The target is probable head completion protein 1: MIFSQVTLQVEKTVKKKNGAEDNVIKPITLPAVKQRISQSRLDEFSMIGLGKNVRYELNGIGEMEDLIFNYFLDEKGETFKRTTWERNPKNNKMILEGLVSNGI

The starting antibody Fv, numbered sequentially along its heavy chain (HC) and light chain (LC), is: VH: QITLKESGPTLVKPTQTLTLTCTVSGFSLTKYAVHWIRQPPGKALEWLGVIYGDGFKYYNAAFMSRLTITKDNSKNQVVLTMNNMDPVDTATYYCARQKNFFIPFAYWGQGTLVTVSS VL: DIQMTQSPSSLSASVGDRVTITCKASQDISENLAWYQQKPGKAPKLLIYDANQRFTGVPDRFSGSGYGTDFTFTISSLQPEDIATYFCQQDYKLPWTFGQGTKLEIK

Co-folded model of the target and the binder:
Amino acid sequence: MIFSQVTLQVEKTVKKKNGAEDNVIKPITLPAVKQRISQSRLDEFSMIGLGKNVRYELNGIGEMEDLIFNYFLDEKGETFKRTTWERNPKNNKMILEGLVSNGI
Amino acid sequence: QITLKESGPTLVKPTQTLTLTCTVSGFSLTKYAVHWIRQPPGKALEWLGVIYGDGFKYYNAAFMSRLTITKDNSKNQVVLTMNNMDPVDTATYYCARQKNFFIPFAYWGQGTLVTVSS
Amino acid sequence: DIQMTQSPSSLSASVGDRVTITCKASQDISENLAWYQQKPGKAPKLLIYDANQRFTGVPDRFSGSGYGTDFTFTISSLQPEDIATYFCQQDYKLPWTFGQGTKLEIK
């Protein structure tokens, strides 16, 4: 169990004066526990050519699953493309998974 | 109405353990995190740590060896415990809550001054 | 940890003056910068979040700007009730950190 933090690149829609919509990124930093990814899931990623991946468990607060983001940073600032963002019904925590991203 | 209020001793001797209680109202401790922040006289605020709705805790590394944050959801209480107090720990201690994920500390307790001296 | 350096540490100005306070982060924090007002014996009061967004109920004379490492807080026309200490805070990375404050006084 590794106590860490992640920074979600949350997408927010704002309205301009002319009624048009614009998307902005709001970095939201949350504590996270870095998890082990099972060997069978790692093998699945390898078979379909997916690269380096990470899994985190985050504490549930508010309506966390409604946050919209495609990318997150680890504690070292490395960018990951989100592949999973879902609530674990057993413990009510969020599951976050991602693949390393190199210049999206 | 969202409120937070700190209570506990105002004078602590060096080496003793400080215990402060934050009593909250107007929101559920199962839904919102509560943070502890202190301010030494005339100095910057220092973030100490947080306890989340599910009980997960995250501490500032500078204090983590002697800091504990706990809560009782049914009593609406969050408890700060800090061991081995020193005169440099003299400060006003606040509990605080974000408004939401996007907006930082909109709700603060009134603060309680804790003096550490012989 | 991200260090927040605020300047000036104290400031005297007249009613009606434009007041400017700056805050510099030791690394890029995007727009994750808040400004607080604190009067003696009171808890801080949130004024600005996301560098330039005015919190509910905050008068229009308070504004903020900046992105990345350099941030500015402005009071466009100083009022007598604005005597306080003002702090910046980053909320980009834990532990969250605060500037040392700027004590504002009326001449």

All structures and binding changes here are computational predictions, not experimental observations.

Problem: What is the impact of HC F56V on binding strength, with the starting design as the parent?

Solution: Predicted binding strength decreases. In the parent, HC Phe56 in CDR-H2 lies against target Phe3, Pro31, Val33 and Asn59, whereas the valine variant cannot be placed reliably on the target. A short, branched side chain probably cannot span the surface that the ring covers.

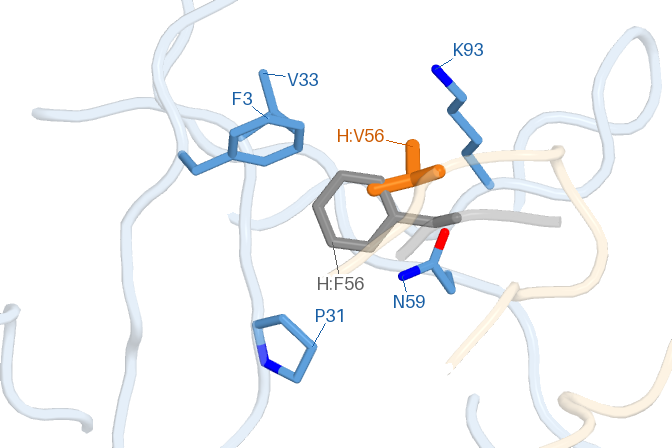
HC F56V is shown with the old side chain in gray, the new one in orange, and target Phe3, Pro31, Val33, Asn59 and Lys93 in blue. The close-ups each come from a single predicted structure, whose polar contacts are dashed; the text goes by what most predictions agree on, which may be fewer bonds.

Problem: Could you say whether HC D54E is a favourable change for binding the target?

Solution: No, it is predicted to be unfavourable. HC Asp54, also in CDR-H2, rests against target Asn59, and glutamate leaves the binding arrangement uncertain. Since the charge is preserved, the extra length is the likelier difficulty.

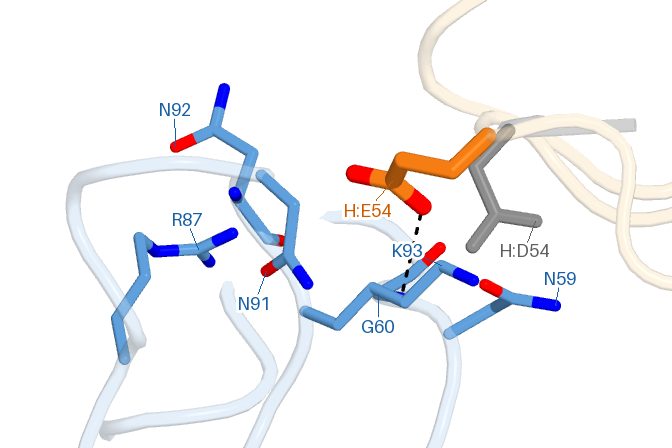
HC D54E is shown near target Asn59, Gly60 and Lys93.

Problem: Does LC N32L make the binder–target association less stable?

Solution: Yes, the modelled association becomes less stable. LC Asn32 in CDR-L1 hydrogen-bonds to target Lys26 and the backbone of Pro27, and also leans on that proline. No convincing complex emerges with leucine, which is similar in size but lacks the amide, so hydrogen bonding appears to matter here.

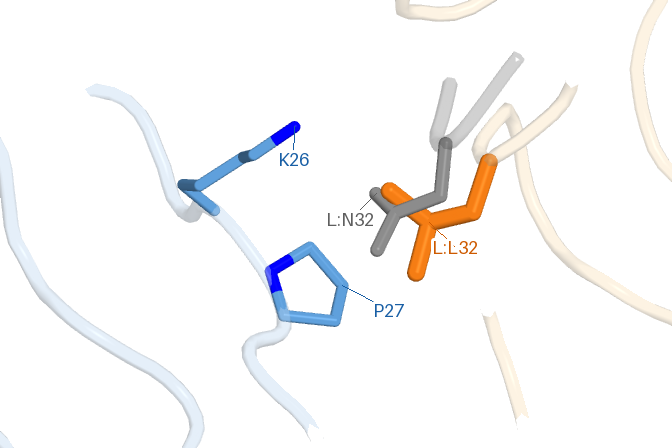
LC N32L is shown beside target Lys26 and Pro27.

Problem: What does LC K93Q do to affinity for the target?

Solution: It lowers the predicted affinity. LC Lys93 in CDR-L3 only grazes target Gln5, Thr29 and Glu75, yet the glutamine variant has no dependable placement. Lost attraction to Glu75 is a possible cause, but such light contacts do not settle it.

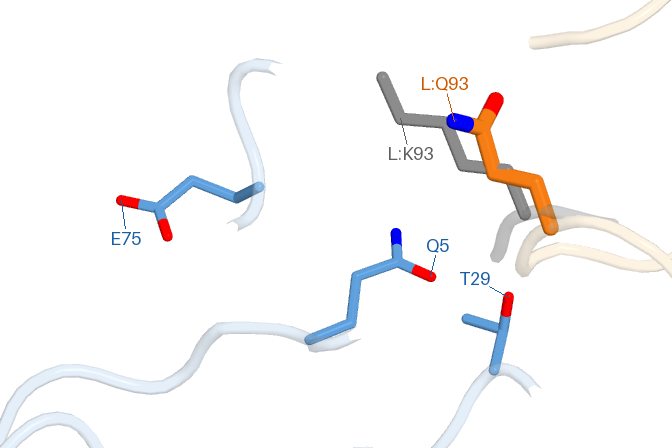
LC K93Q is shown with target Gln5, Thr29 and Glu75.

Problem: Is the interaction with the target likely to be reinforced by HC Y58W?

Solution: No, it is expected to stay about the same. HC Tyr58 in CDR-H2 hydrogen-bonds to target Gln5 and touches Pro31. Tryptophan gives up that bond, keeps Pro31 and reaches target Phe3 and Ser4. Elsewhere, HC Asp54 gains a hydrogen bond to the backbone of target Gly60, while LC Asn32 loses its packing against target Pro27. Gains and losses seem to cancel, and the swap is not kept.

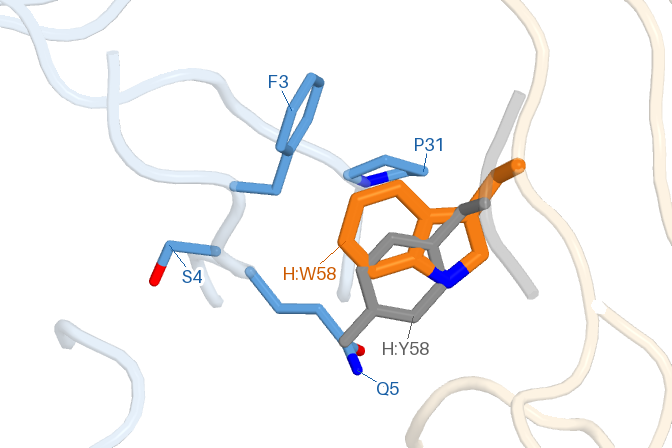
HC Y58W is shown against target Phe3, Ser4, Gln5 and Pro31.

Problem: How does HC F102Q affect binding strength?

Solution: Computed binding strength decreases. HC Phe102 in CDR-H3 nestles among target Val10, Lys12, Lys26 and Ile28, and with glutamine the fit is unresolved. Lysine has a long hydrocarbon stem, so this patch is greasier than its charges suggest and probably suits a ring better than a polar amide.

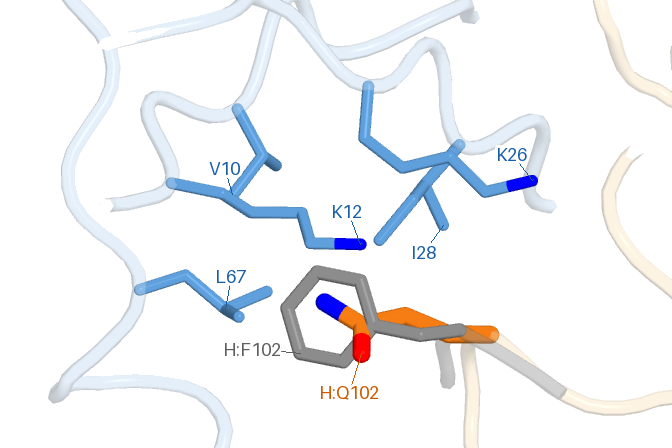
HC F102Q is shown among target Val10, Lys12, Lys26, Ile28 and Leu67.

Problem: Would LC D50T be a favourable change for binding?

Solution: No, the prediction is unfavourable. LC Asp50 in CDR-L2 forms salt bridges with target Lys12 and Lys26 and sits against the latter. The threonine variant finds no clear docking position, presumably because a neutral hydroxyl cannot replace a carboxylate next to these positive charges.

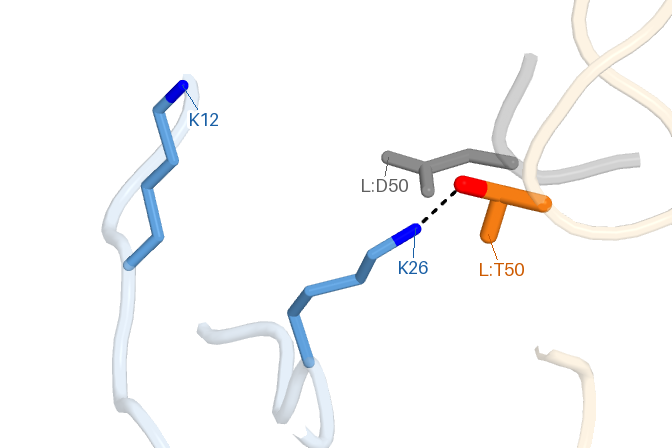
LC D50T is shown beside target Lys12 and Lys26.

Problem: Does LC L94R destabilise the association with the target?

Solution: Yes, the association is predicted to become less stable. LC Leu94 in CDR-L3 contacts target Pro31 and hydrogen-bonds through its own backbone to target Gln5. Arginine's contacts cannot be assigned with confidence, but its charged tip is plausibly a poor partner for the nonpolar proline ring.

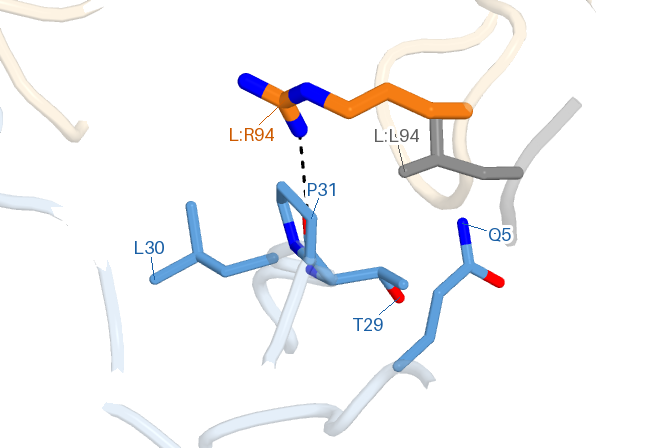
LC L94R is shown with target Gln5, Thr29, Leu30 and Pro31.

Problem: What happens to affinity with HC D54Q?

Solution: Modelled affinity falls. The parent's contact between HC Asp54 and target Asn59 again gives way to an uncertain complex. Glutamine and the glutamate of the earlier trial differ in charge but are both longer than aspartate, which suggests that room is limited.

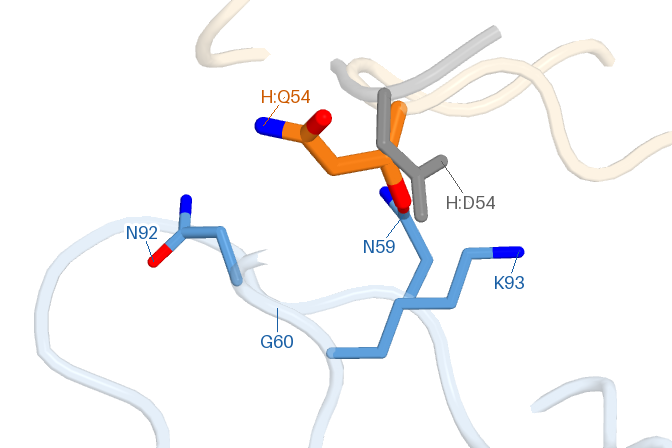
HC D54Q is shown near target Asn59, Gly60, Asn92 and Lys93.

Problem: Is LC Y92P likely to reinforce the interaction?

Solution: No, it is expected to undermine it. LC Tyr92 in CDR-L3 lies on target Pro27, and its backbone hydrogen-bonds to target Thr29. The variant yields no trustworthy structure of the complex. Proline removes the aromatic ring and the backbone NH and also constrains the loop, and any of these could be responsible.

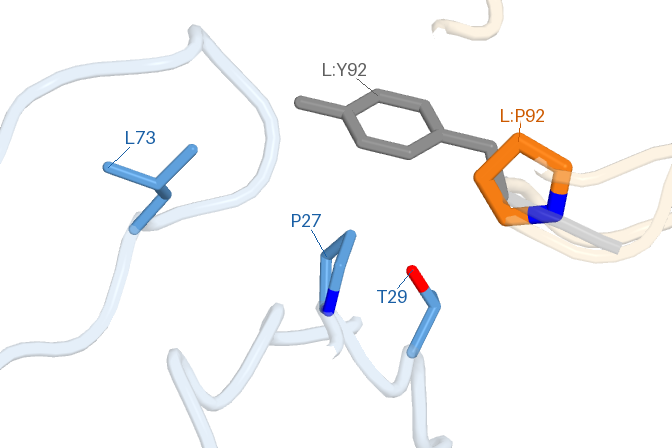
LC Y92P is shown with target Pro27, Thr29 and Leu73.

Problem: What impact does LC S30M have on binding strength?

Solution: Predicted binding strength decreases, so the starting design remains the parent. LC Ser30 in CDR-L1 touches target Pro27, while the methionine variant cannot be positioned with confidence. A long side chain may fit poorly here, though that contact alone does not show why.

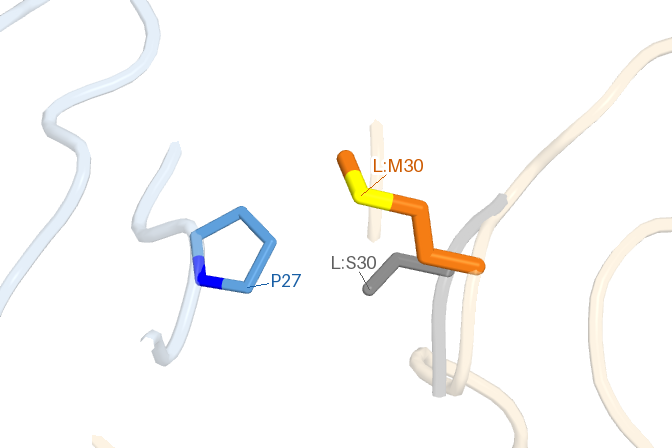
LC S30M is shown beside target Pro27.

Problem: Could you say whether LC L94F favours binding to the target?

Solution: Yes, it is predicted to be favourable, and this design becomes the parent. LC Phe94 retains leucine's backbone hydrogen bond to target Gln5 and its contact with Pro31, and now also presses against target Gln5, Thr29 and Leu30. The broad, uncharged ring seems to cover this stretch of strand more fully, outweighing a lost contact between HC Tyr52 and target Ile61.

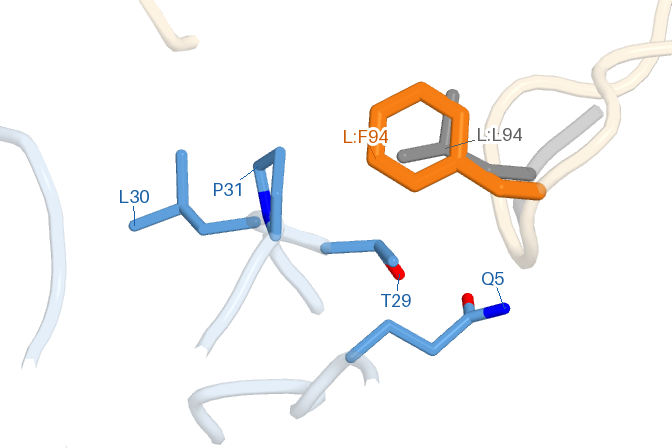
LC L94F is shown against target Gln5, Thr29, Leu30 and Pro31.

Problem: Does LC F94V make the association less stable than in the new parent?

Solution: Yes, the computed association becomes far less stable, and LC Phe94 stays. The ring that spans target Gln5, Thr29, Leu30 and Pro31 is removed, and no reliable arrangement remains. Valine is nonpolar too, so the position apparently needs reach as well as hydrophobicity.

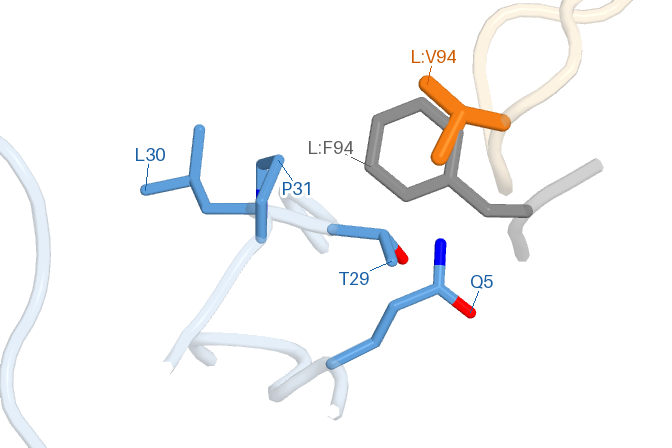
LC F94V is shown with target Gln5, Thr29, Leu30 and Pro31.

Problem: What does LC N32Y do to affinity?

Solution: It lowers the predicted affinity sharply. LC Asn32 still hydrogen-bonds to target Lys26 and the Pro27 backbone in the parent, but with tyrosine the binding geometry is unclear. Tyrosine's hydroxyl probably sits too far out to reproduce those bonds. Together with the leucine trial, this points to a need for a compact polar group.

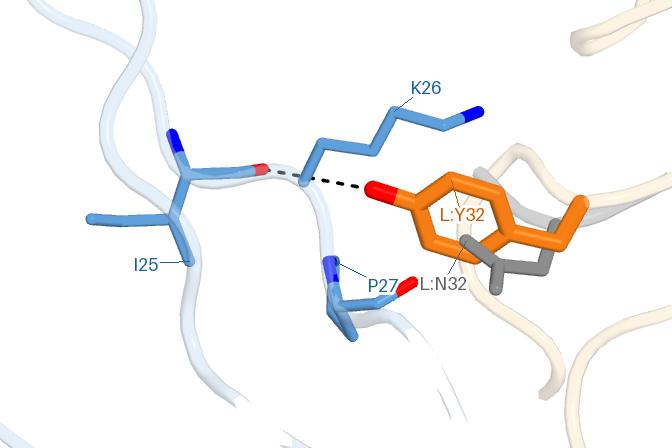
LC N32Y is shown beside target Ile25, Lys26 and Pro27.

Problem: Is the interaction likely to be reinforced by LC S30G?

Solution: No, it is predicted to be greatly undermined. LC Ser30 meets only target Pro27 in the parent, and the glycine variant has no credible placement. That modest contact does not explain so large an effect, although serine may help hold the loop in a shape that neither glycine nor methionine supports.

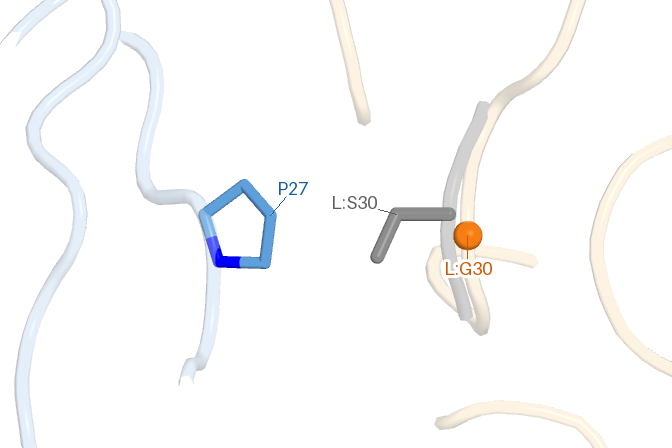
LC S30G is shown next to target Pro27.

Problem: How does HC F101L affect binding strength?

Solution: Predicted binding strength increases, and the swap joins LC L94F in the parent. HC Phe101 in CDR-H3 presses on target Leu30 and Met64, whereas leucine merely brushes these and target Ile28 and Leu67. Elsewhere, HC Asp54 gains a salt bridge with target Lys93, and LC Ser30 loses its packing against target Pro27. The lighter local contact does not itself explain the gain, but a smaller side chain may let the antibody settle differently.

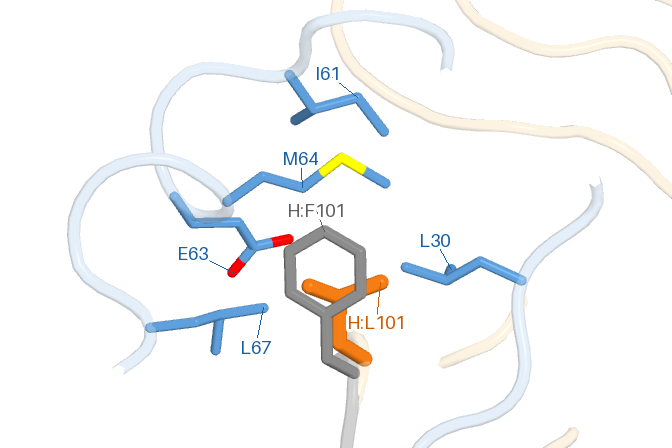
HC F101L is shown among target Leu30, Ile61, Met64 and Leu67.

Problem: Would HC D54G be a favourable change for binding the target?

Solution: Yes, it is modelled as favourable, and the swap is kept. Aspartate's contact with target Asn59 and its salt bridge with target Lys93 give way to a hydrogen bond from the glycine backbone to that lysine. HC Tyr52 gains contact with target Leu30, and HC Phe56 with target Ala32 and Glu57. Packing is lost between HC Tyr58 and target Pro31, and between HC Phe102 and target Lys12. Removing the side chain probably lets CDR-H2 lie closer, which fits the poorer results with the longer glutamate and glutamine.

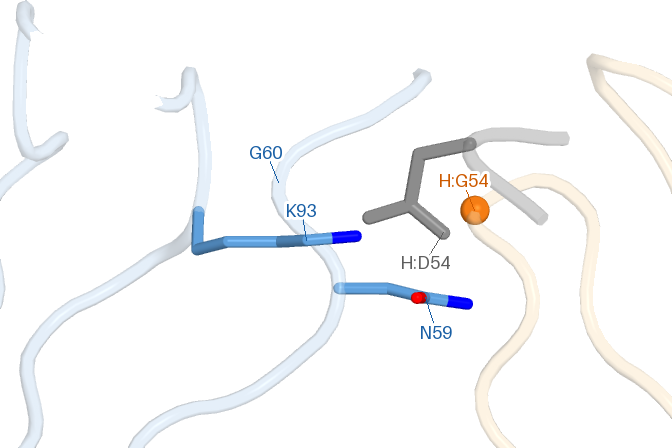
HC D54G is shown near target Asn59, Gly60 and Lys93.

The best design overall carries HC D54G + HC F101L + LC L94F and is predicted to bind far better than the start, with moderate confidence in its modelled interface. Its sequence is: VH: QITLKESGPTLVKPTQTLTLTCTVSGFSLTKYAVHWIRQPPGKALEWLGVIYGGGFKYYNAAFMSRLTITKDNSKNQVVLTMNNMDPVDTATYYCARQKNLFIPFAYWGQGTLVTVSS VL: DIQMTQSPSSLSASVGDRVTITCKASQDISENLAWYQQKPGKAPKLLIYDANQRFTGVPDRFSGSGYGTDFTFTISSLQPEDIATYFCQQDYKFPWTFGQGTKLEIK

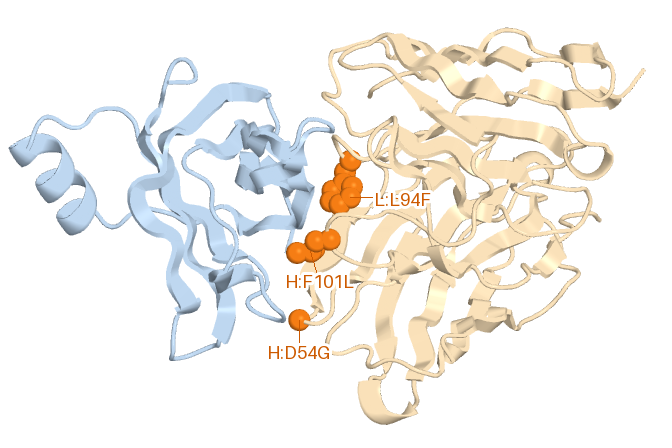
The whole final complex is shown with the target in pale blue, the binder in pale orange and the side chains that differ from the start as orange spheres.

The predictions favour a binder that lays aromatic rings over the target's strands. HC Phe56 covers the surface around target Phe3, Pro31 and Val33, LC Phe94 spans target Gln5 and Thr29 to Pro31, and HC Phe102 meets target Val10, Lys26 and Ile28. LC Tyr92 adds a ring against target Pro27 and a backbone bond to target Thr29. At HC position 58, tyrosine and tryptophan serve about equally.

Around target Lys12 and Lys26, they favour short polar partners: an acid at LC Asp50 for both lysines, and an amide at LC Asn32 for Lys26 and the neighbouring backbone. LC Ser30 and LC Lys93 are best retained, for less clear reasons. Smaller residues are preferred at HC positions 54 and 101, with glycine at the former and leucine at the latter.

The changes they discourage are longer side chains at HC position 54, small or polar replacements for the interface rings, arginine at LC position 94, proline at LC position 92, and loss of the acid or amide facing target Lys26.